Recognition of a bacterial STAS domain by a nanobody

A protein surface that mixes hydrocarbon with hydroxyl groups and charges poses a chemical problem: a partner must cover the nonpolar parts while compensating any polar group that it deprives of water. The target here, a putative NTP binding protein from Gammaproteobacteria that contains a STAS domain, offers such a surface. Its largely helical site sets leucine, methionine and phenylalanine among serines and residues of both charges.

Target sequence: MSGLNIIDKGAGHYLVEGDLTFATIDKQTVKSLSFLTAYKEITLDLGQVRNTDSAGLALMIEWIKYCRAKRTLLRFSNVPKQLLSMARLSGFDQDAHFAVHLG

Starting nanobody: QVQLQESGGGLVQAGGSLRLSCAASGYTSSIEVMGWYRQAPGKEREFVAAIFRSGIPRYADSVKGRFTISRDNAKNTVYLQMNSLKPEDTAVYYCAALSLGDDDKEYWGQGTQVTVSS

The predicted pose of the binder on its target:
């Protein structure tokens, strides 16, 4: 069973739930980006993400890059402590291109 | 628990090179990120470079093109190759690691001094 779901809650709000890891992120997950252009403003709520690793952070970065290219306003909410720690320890929290999306 | 031991620091002339090592021991299987920070006297500790378990590196803008981070999985060791050193690179360099699977546990080494003279 896939342990990762992205649920459209309406009005540009999506709930990400399950694991955001190497085990749950596959080629299709990385390529399925069209939902990020369904609204002009998108909030990805990560409050139901249970486990994450560096694959999760990499996917968030890809989502940010895609939304910038498509001029979608992207925000993350309820970012898990694990992702914040990885971002901080790897210097992403000081990179202006990415830090504005984590708030 | 994880222990981190830095080595390779020292005194070098501007334009020279040094290679720092950080050996991880203990329960290392859940380490997701390892990296280097530095702190000069009177300044805040700043990010230098990090490498993810996947092998993907990240660098601070101030060191891109001069520093290279790499890892040896068999030895649980991360290296920082520092080329074209400048006096501004003078600092204590700290190795850090983030272990996942438990609460976010950060581990830090004791630091190694790098001094770049003109």
């Amino acid at each position: 069973m896939s342990g990762l779901n992205i649920i459209d809650k309406g009005a540009g709000h999506y709930l990400v739930e399950g694991d955001l890891t190497f085990a749950t992120i596959d080629k299709q997950t990385v390529k399925s980006l069209s939902f990020l252009t369904a609204y002009k403003e998108i909030t990805l709520d990560l409050g139901q993400v249970r486990n994450t690793d560096s694959a999760g952070l990499a996917l968030m970065i890809e989502w940010i890059k895609y939304c910038r290219a498509k001029r979608t306003l992207l925000r993350f909410s309820n970012v898990p402590k694990q992702l914040l720690s990885m971002a901080r320890l790897s210097g992403f929290d000081q990179d202006a291109h990415f830090a504005v999306h984590l708030g | 628990q994880v222990q981190l031991q830095e080595s390779g620091g020292g005194l070098v002339q501007a334009g020279g090179s040094l290679r720092l090592s950080c050996a991880a021991s203990g329960y290392t299987s859940s380490i997701e990120v390892m990296g280097w920070y530095r702190q000069a006297p009177g300044k805040e500790r700043e990010f230098v470079a990090a490498i993810f378990r996947s092998g993907i590196p990240r660098y601070a803008d101030s060191v891109k093109g001069r520093f290279t981070i790499s890892r040896d999985n068999a030895k649980n060791t991360v290296y920082l190759q520092m080329n074209s050193l400048k006096p501004e690179d003078t600092a204590v360099y700290y190795c850090a690691a983030l272990s996942l699977g438990d609460d976010d546990k950060e581990y830090w080494g004791q630091g190694t001094q790098v001094t770049v003279s003109s």

Residues are numbered sequentially along each chain, not by an antibody scheme. All structures and outcomes are computed predictions for the interface, not measurements. Each variant is made from the best design so far, called the baseline, and its mutations are carried forward only if it ranks higher.

The first variant combines E32I with L98T and ranks far lower than the starting design. In that design, Glu32 of the binder's CDR1 loop hydrogen-bonds to the side chain and backbone of target Ser54, despite the like charge of the adjacent Asp53. Binder Leu98, in CDR3, rests against target Ser85 and Met86. The variant cannot be placed reliably on the target. Isoleucine cannot make those hydrogen bonds and threonine offers less nonpolar surface, so either mutation could be responsible.

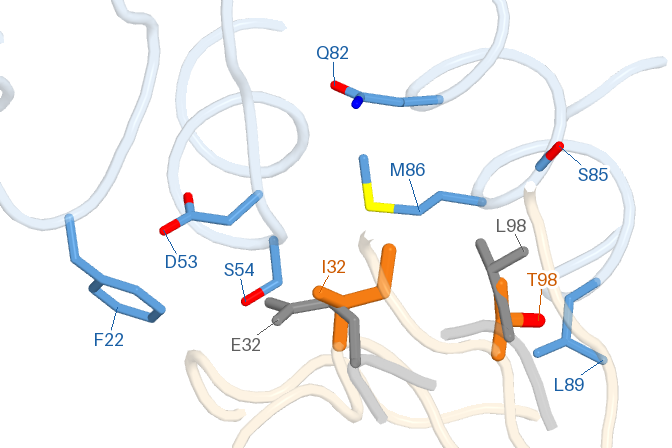
E32I and L98T near target Asp53, Ser54, Ser85 and Met86, with old side chains gray, new ones orange and target residues blue. Only one of the repeated predictions is pictured each time, with dashes for its possible hydrogen bonds; some don't hold up in repeat predictions, and the text doesn't count them.

With R58K and D104I, computed binding goes up, and this variant becomes the baseline. Lys58 in CDR2 keeps the arginine's contact with target Phe92 and adds a salt bridge to target Asp95. Ile104 in CDR3 lies against target Lys81 and Gln82, where aspartate reached only the former. Both the ion pair and the wider packing plausibly help, though their shares cannot be separated.

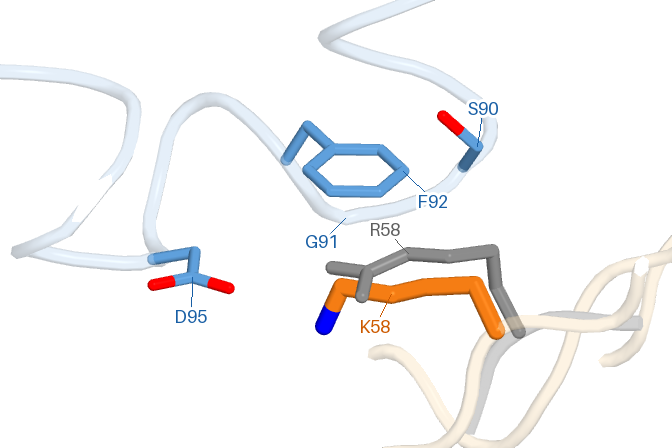
R58K beside target Ser90, Gly91, Phe92 and Asp95.

F52Y alone gives a poorer predicted binder. Phe52 of CDR2 sits among target Ser54, Leu57, Ser90 and Phe92. Tyrosine gains a hydrogen bond to Ser90 but leaves Phe92, and binder Lys58 loses its salt bridge. The new bond apparently does not repay the adjustments needed to accommodate the hydroxyl.

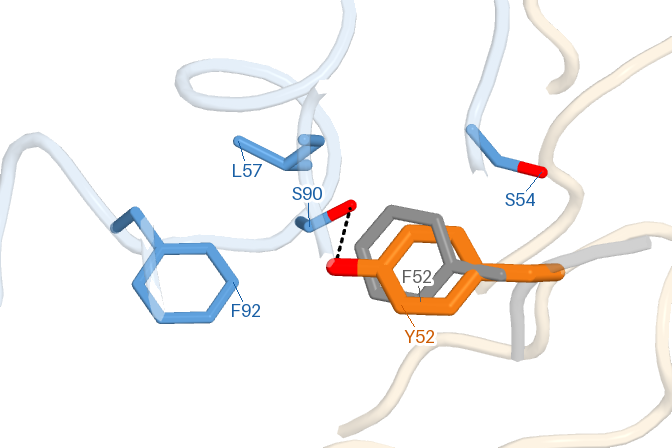
F52Y among target Ser54, Leu57, Ser90 and Phe92.

The pair K58R and I104E ranks lower. The restored arginine hydrogen-bonds to the backbone of target Ser90 but makes no bridge to Asp95. Binder Glu104 still touches target Lys81 and Gln82 and bonds to the latter's backbone, yet forms no ion pair with the lysine. The lost bridge, several packing contacts lost elsewhere, or the cost of desolvating glutamate may account for the decline.

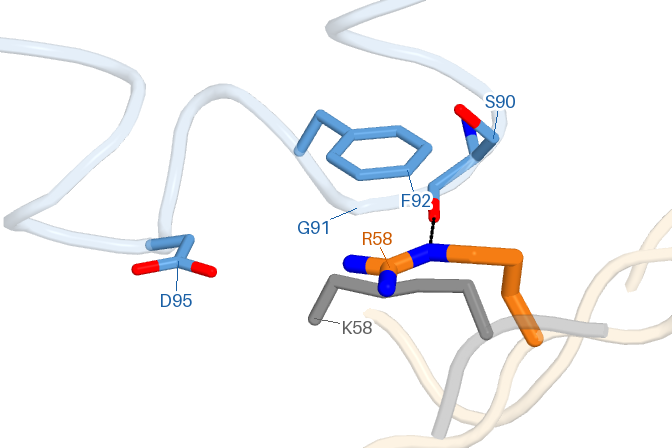
K58R with target Ser90, Gly91, Phe92 and Asp95.

Next comes P57T, which ranks higher and is carried forward. Neither proline nor threonine at this CDR2 position makes lasting contact with the target. Nearby, however, binder Phe52 now reaches target Met86, and binder Ser54 gains packing and a backbone hydrogen bond with the target's own Ser54. Proline restricts the backbone, so its removal probably lets the loop settle more closely.

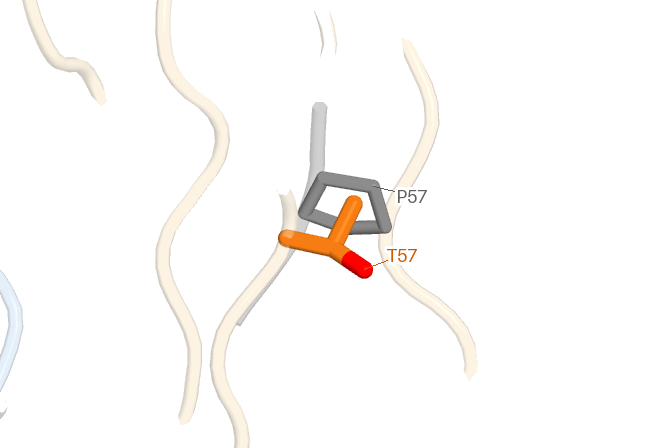
P57T in the binder, with no target residue near enough to be drawn.

When A50T and I104T are made together, computed binding goes down. Binder Thr50 keeps alanine's contact with target Ser90 and adds a hydrogen bond to its backbone. Binder Thr104 only grazes target Gln82 and Ser85, whereas isoleucine lay against Lys81 and Gln82. Lost packing is a likely cause, although the larger residue at position 50 may also carry a cost.

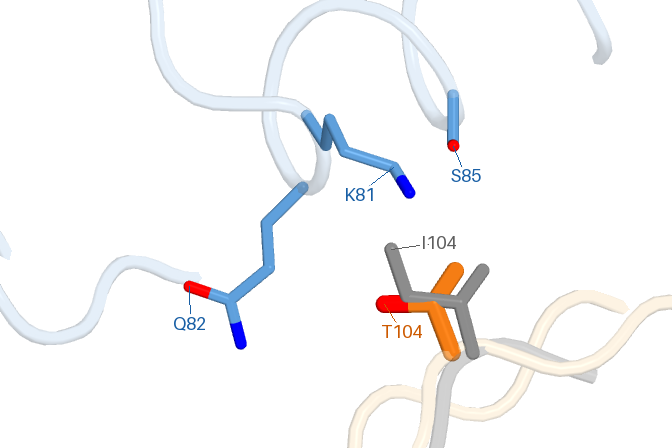
I104T near target Lys81, Gln82 and Ser85.

A variant carrying E32K and K58L is a far poorer predicted binder, with no dependable bound arrangement. Lysine might seem a better neighbor than glutamate for target Asp53, but it cannot accept the hydrogen bonds from target Ser54. Leucine, meanwhile, cannot pair with target Asp95. Either loss could explain the result.

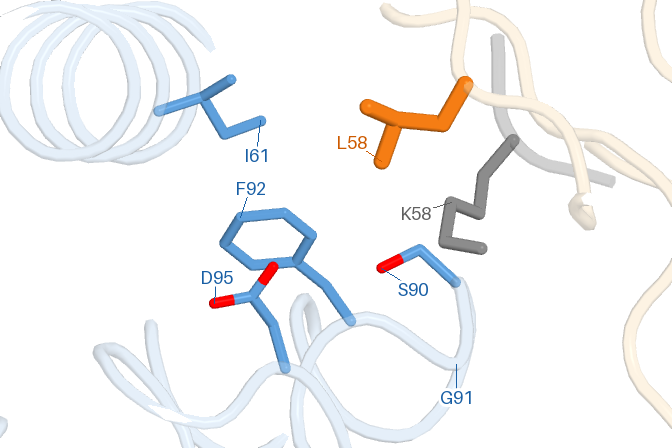
K58L with target Ile61, Ser90, Phe92 and Asp95.

E32D with F52Y ranks far lower, and again the model finds no trustworthy placement. The tyrosine was already unfavorable in an earlier baseline, but less severely. This suggests that aspartate adds to the damage, perhaps because it is one methylene too short to bond with target Ser54 as glutamate does.

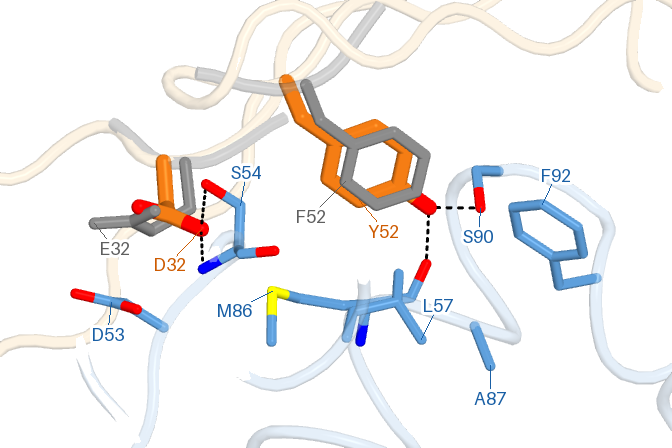
F52Y and E32D near target Asp53, Ser54, Leu57, Ser90 and Phe92.

F52K and E106V together send computed binding sharply down, leaving the new contacts uncertain. The first puts a charge where a ring met target Leu57, Met86 and Phe92. The second removes the CDR3 carboxylate that paired with target Arg88. Each is a plausible mismatch with its surroundings.

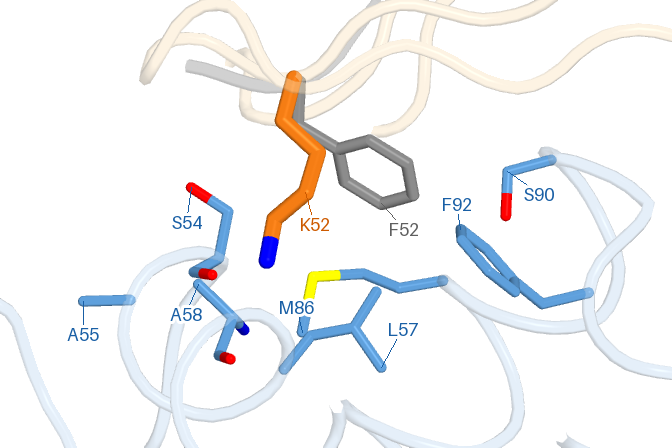
F52K laid onto the baseline's pose, near target Ser54, Leu57, Met86, Ser90 and Phe92.

The combination of A97I and E106Y is a far poorer predicted binder, and its position on the target is unresolved. Binder Ala97 only brushes target Leu89, and isoleucine there may crowd the base of CDR3. Tyrosine at position 106 gives up the salt bridge to target Arg88. That loss is shared with the preceding variant, which implicates it without isolating it.

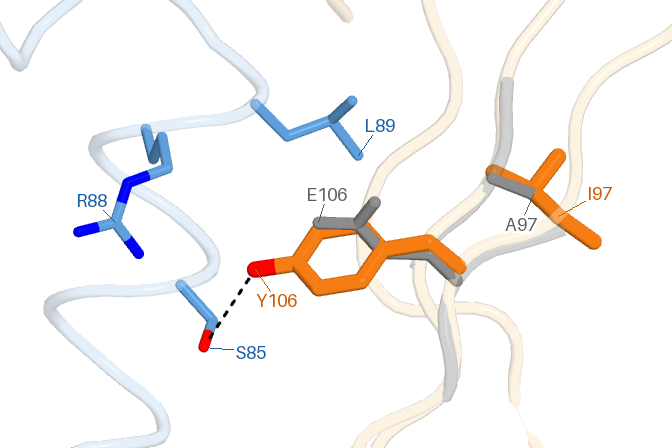
E106Y and A97I beside target Ser85, Arg88 and Leu89.

With A50S and I104R, the design ranks far lower. Binder Ser50, like threonine before it, adds a hydrogen bond to the backbone of target Ser90. Binder Arg104 loses the isoleucine's packing and scarcely reaches target Gln82, possibly because the neighboring Lys81 repels it. In neither pairing does the added bond at position 50 yield a net gain.

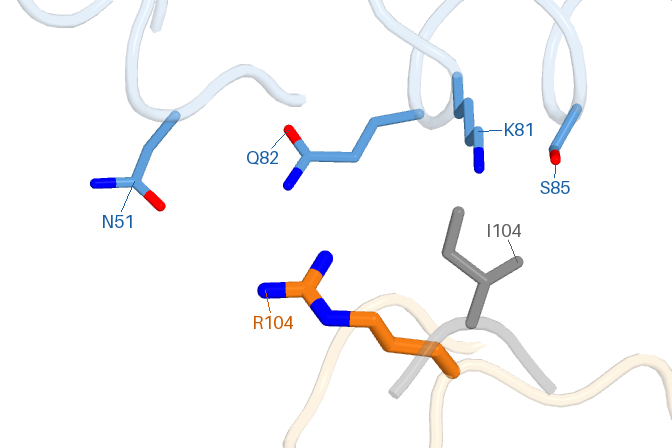
I104R with target Asn51, Lys81, Gln82 and Ser85.

The single mutation R53F lowers computed binding. In the baseline, Arg53 of CDR2 leans on target Phe22 and forms a salt bridge with target Asp53. Phenylalanine preserves only the contact with Phe22, so the charge appears to be the useful feature.

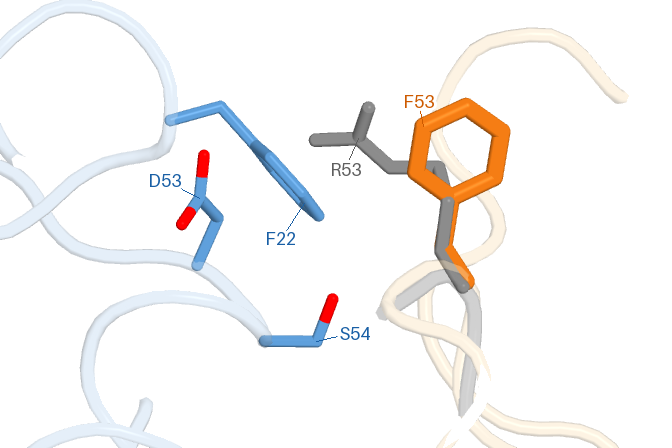
R53F near target Phe22, Asp53 and Ser54.

L98G, also made alone, ranks far lower. Leucine covers target Ser85 and Met86, while glycine makes only a glancing contact with Leu89. The effect spreads to CDR2, where binder Ser54 parts from target Ser54 and binder Ile56 from target Phe92. The leucine therefore seems both to supply packing and to help seat the rest of the nanobody.

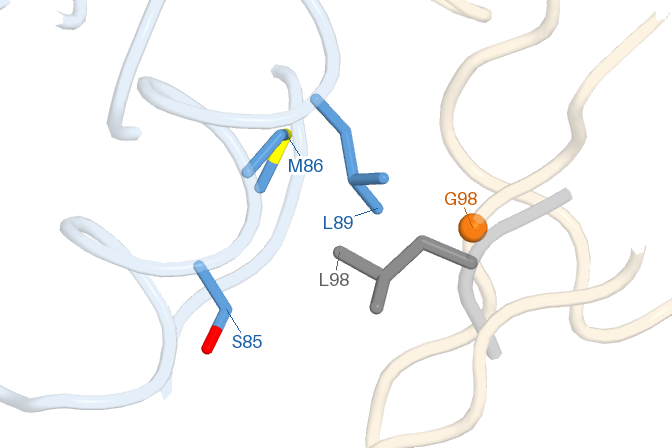
L98G beside target Ser85, Met86 and Leu89.

F52L together with S54V makes a better predicted binder, which becomes the baseline. Binder Leu52 touches less than the ring did, retaining target Ser54 and Leu57. Binder Val54 keeps the backbone hydrogen bond to target Ser54 and exchanges contact with Phe22 for Ala55, while binder Val33 gains target Ser90. The two aliphatic residues may fit this helix more comfortably, but the contacts alone do not clearly explain the gain.

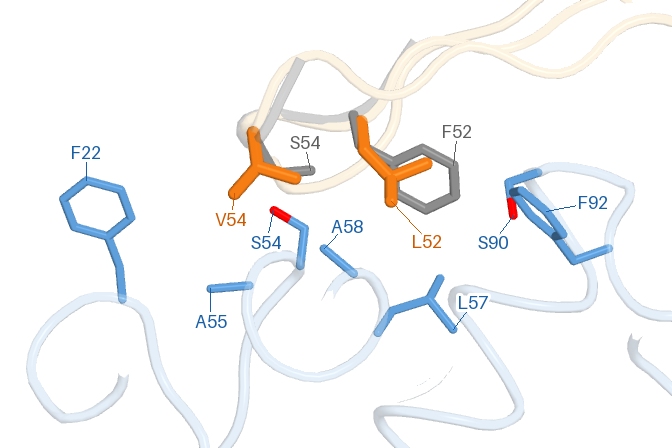
F52L and S54V among target Phe22, Ser54, Ala55, Leu57 and Ser90.

For L52I with L98N, computed binding goes far down. Binder Ile52 trades target Leu57 for Ser90 and Phe92. Binder Asn98 hydrogen-bonds to target Ser85 and touches Leu89 but leaves Met86, and the framework's Tyr37 no longer packs against Leu89. Losing the leucine at position 98 is the likelier cause, given the glycine result, though the change in branching at 52 may contribute.

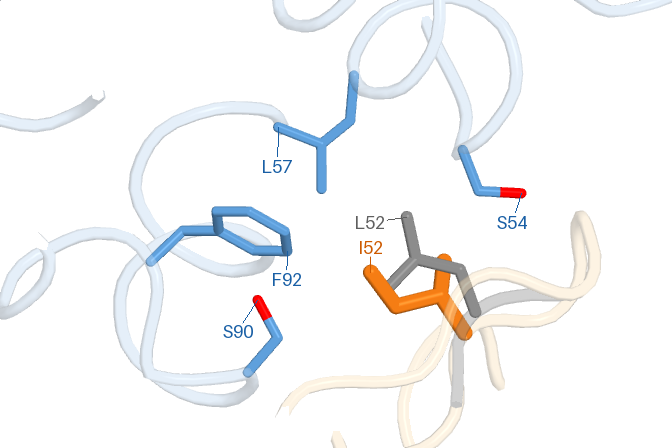
L52I with target Ser54, Leu57, Ser90 and Phe92.

V54N and K58R give a much poorer predicted binder. Binder Asn54 adds a hydrogen bond to the backbone of target Ser54 and shifts from Ala55 to Phe22. Binder Arg58 loses target Gly91 but this time keeps the salt bridge with Asp95, so a broken ion pair cannot be the explanation. Desolvating the amide may be costly, but these modest contact changes leave the size of the drop unexplained.

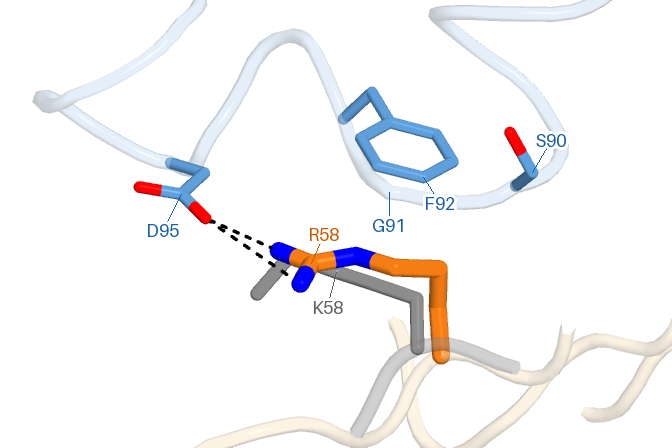
K58R near target Ser90, Gly91, Phe92 and Asp95.

The variant with I56E and L98F ranks far lower. Ile56 of CDR2 lies on target Ala58 and Phe92. Glutamate abandons both for a salt bridge with target Lys65, which brings it near the like charge of Glu62. Binder Phe98 touches the same residues as leucine, but binder Val54 loses its backbone hydrogen bond and Lys58 its salt bridge. Either the new charge or the bulkier ring could be displacing CDR2.

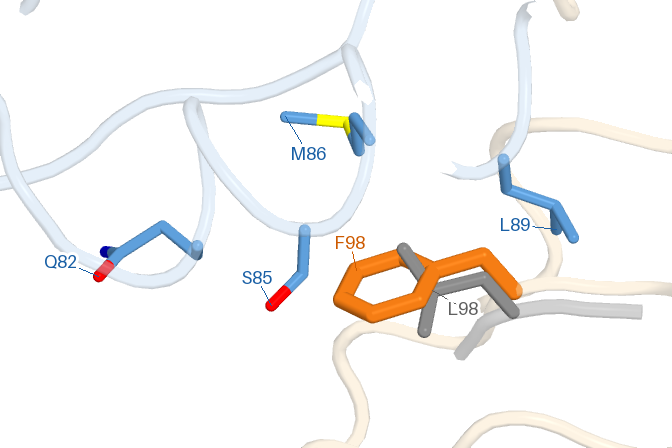
L98F beside target Gln82, Ser85, Met86 and Leu89.

I56Y with L100S brings computed binding down. Binder Tyr56 keeps target Ala58, leaves Phe92, and reaches Ile61 and Glu62, hydrogen-bonding to the latter. In CDR3, Ser100 makes no persistent contact where leucine covered target Gln82 and Met86. Binder Val54 again loses its backbone hydrogen bond, and the losses appear to outweigh whatever the tyrosine adds.

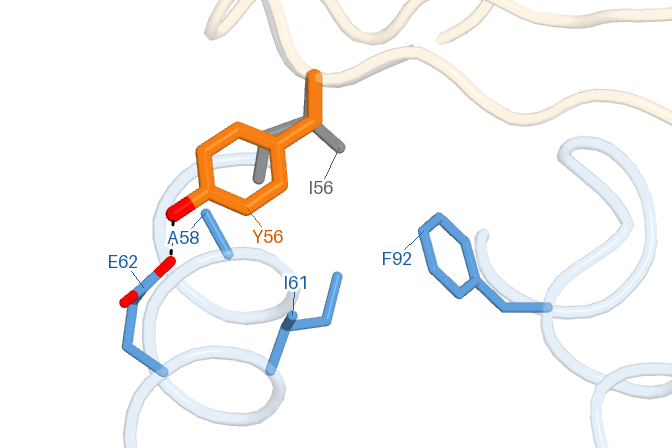
I56Y among target Ala58, Ile61, Glu62 and Phe92.

The best design overall carries F52L, S54V, P57T, R58K and D104I. It ranks far higher than the start, and its interface is predicted with confidence.

Final nanobody: QVQLQESGGGLVQAGGSLRLSCAASGYTSSIEVMGWYRQAPGKEREFVAAILRVGITKYADSVKGRFTISRDNAKNTVYLQMNSLKPEDTAVYYCAALSLGDDIKEYWGQGTQVTVSS

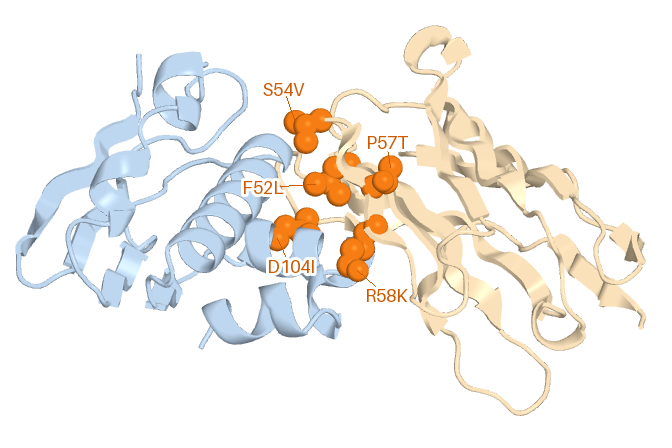
The final complex, with the target pale blue, the binder pale orange and the side chains that differ from the start as orange spheres.

The predictions favor a binder that lays aliphatic side chains along the target helix running from Lys81 to Ser90. Binder Leu98, on target Ser85 and Met86, has the most direct support. Binder Leu100 and Ile104 extend the cover to target Gln82 and Lys81, on evidence from paired mutations. Binder Val33, Tyr37, Phe47, Ala96 and Trp108 surround target Leu89 and Ser90, though they are never varied. In CDR2, the favored combination is a small Ala50, nonpolar Leu52, Val54 and Ile56, and threonine in place of proline at position 57.

Around this packing, the predictions favor polar residues with specific partners: binder Glu32 for target Ser54, Lys58 for target Asp95, and Glu106 for target Arg88. Arginine is also preferred to phenylalanine at binder position 53, although its salt bridge is not among the final design's contacts. They argue against removing the side chain at binder position 98 or placing tyrosine at 52, and, less certainly, against charges at 52, 56 or 104 and against shortening or reversing the charge of Glu32. On this surface, an extra side-chain hydrogen bond is not expected to make up for lost packing or a broken ion pair.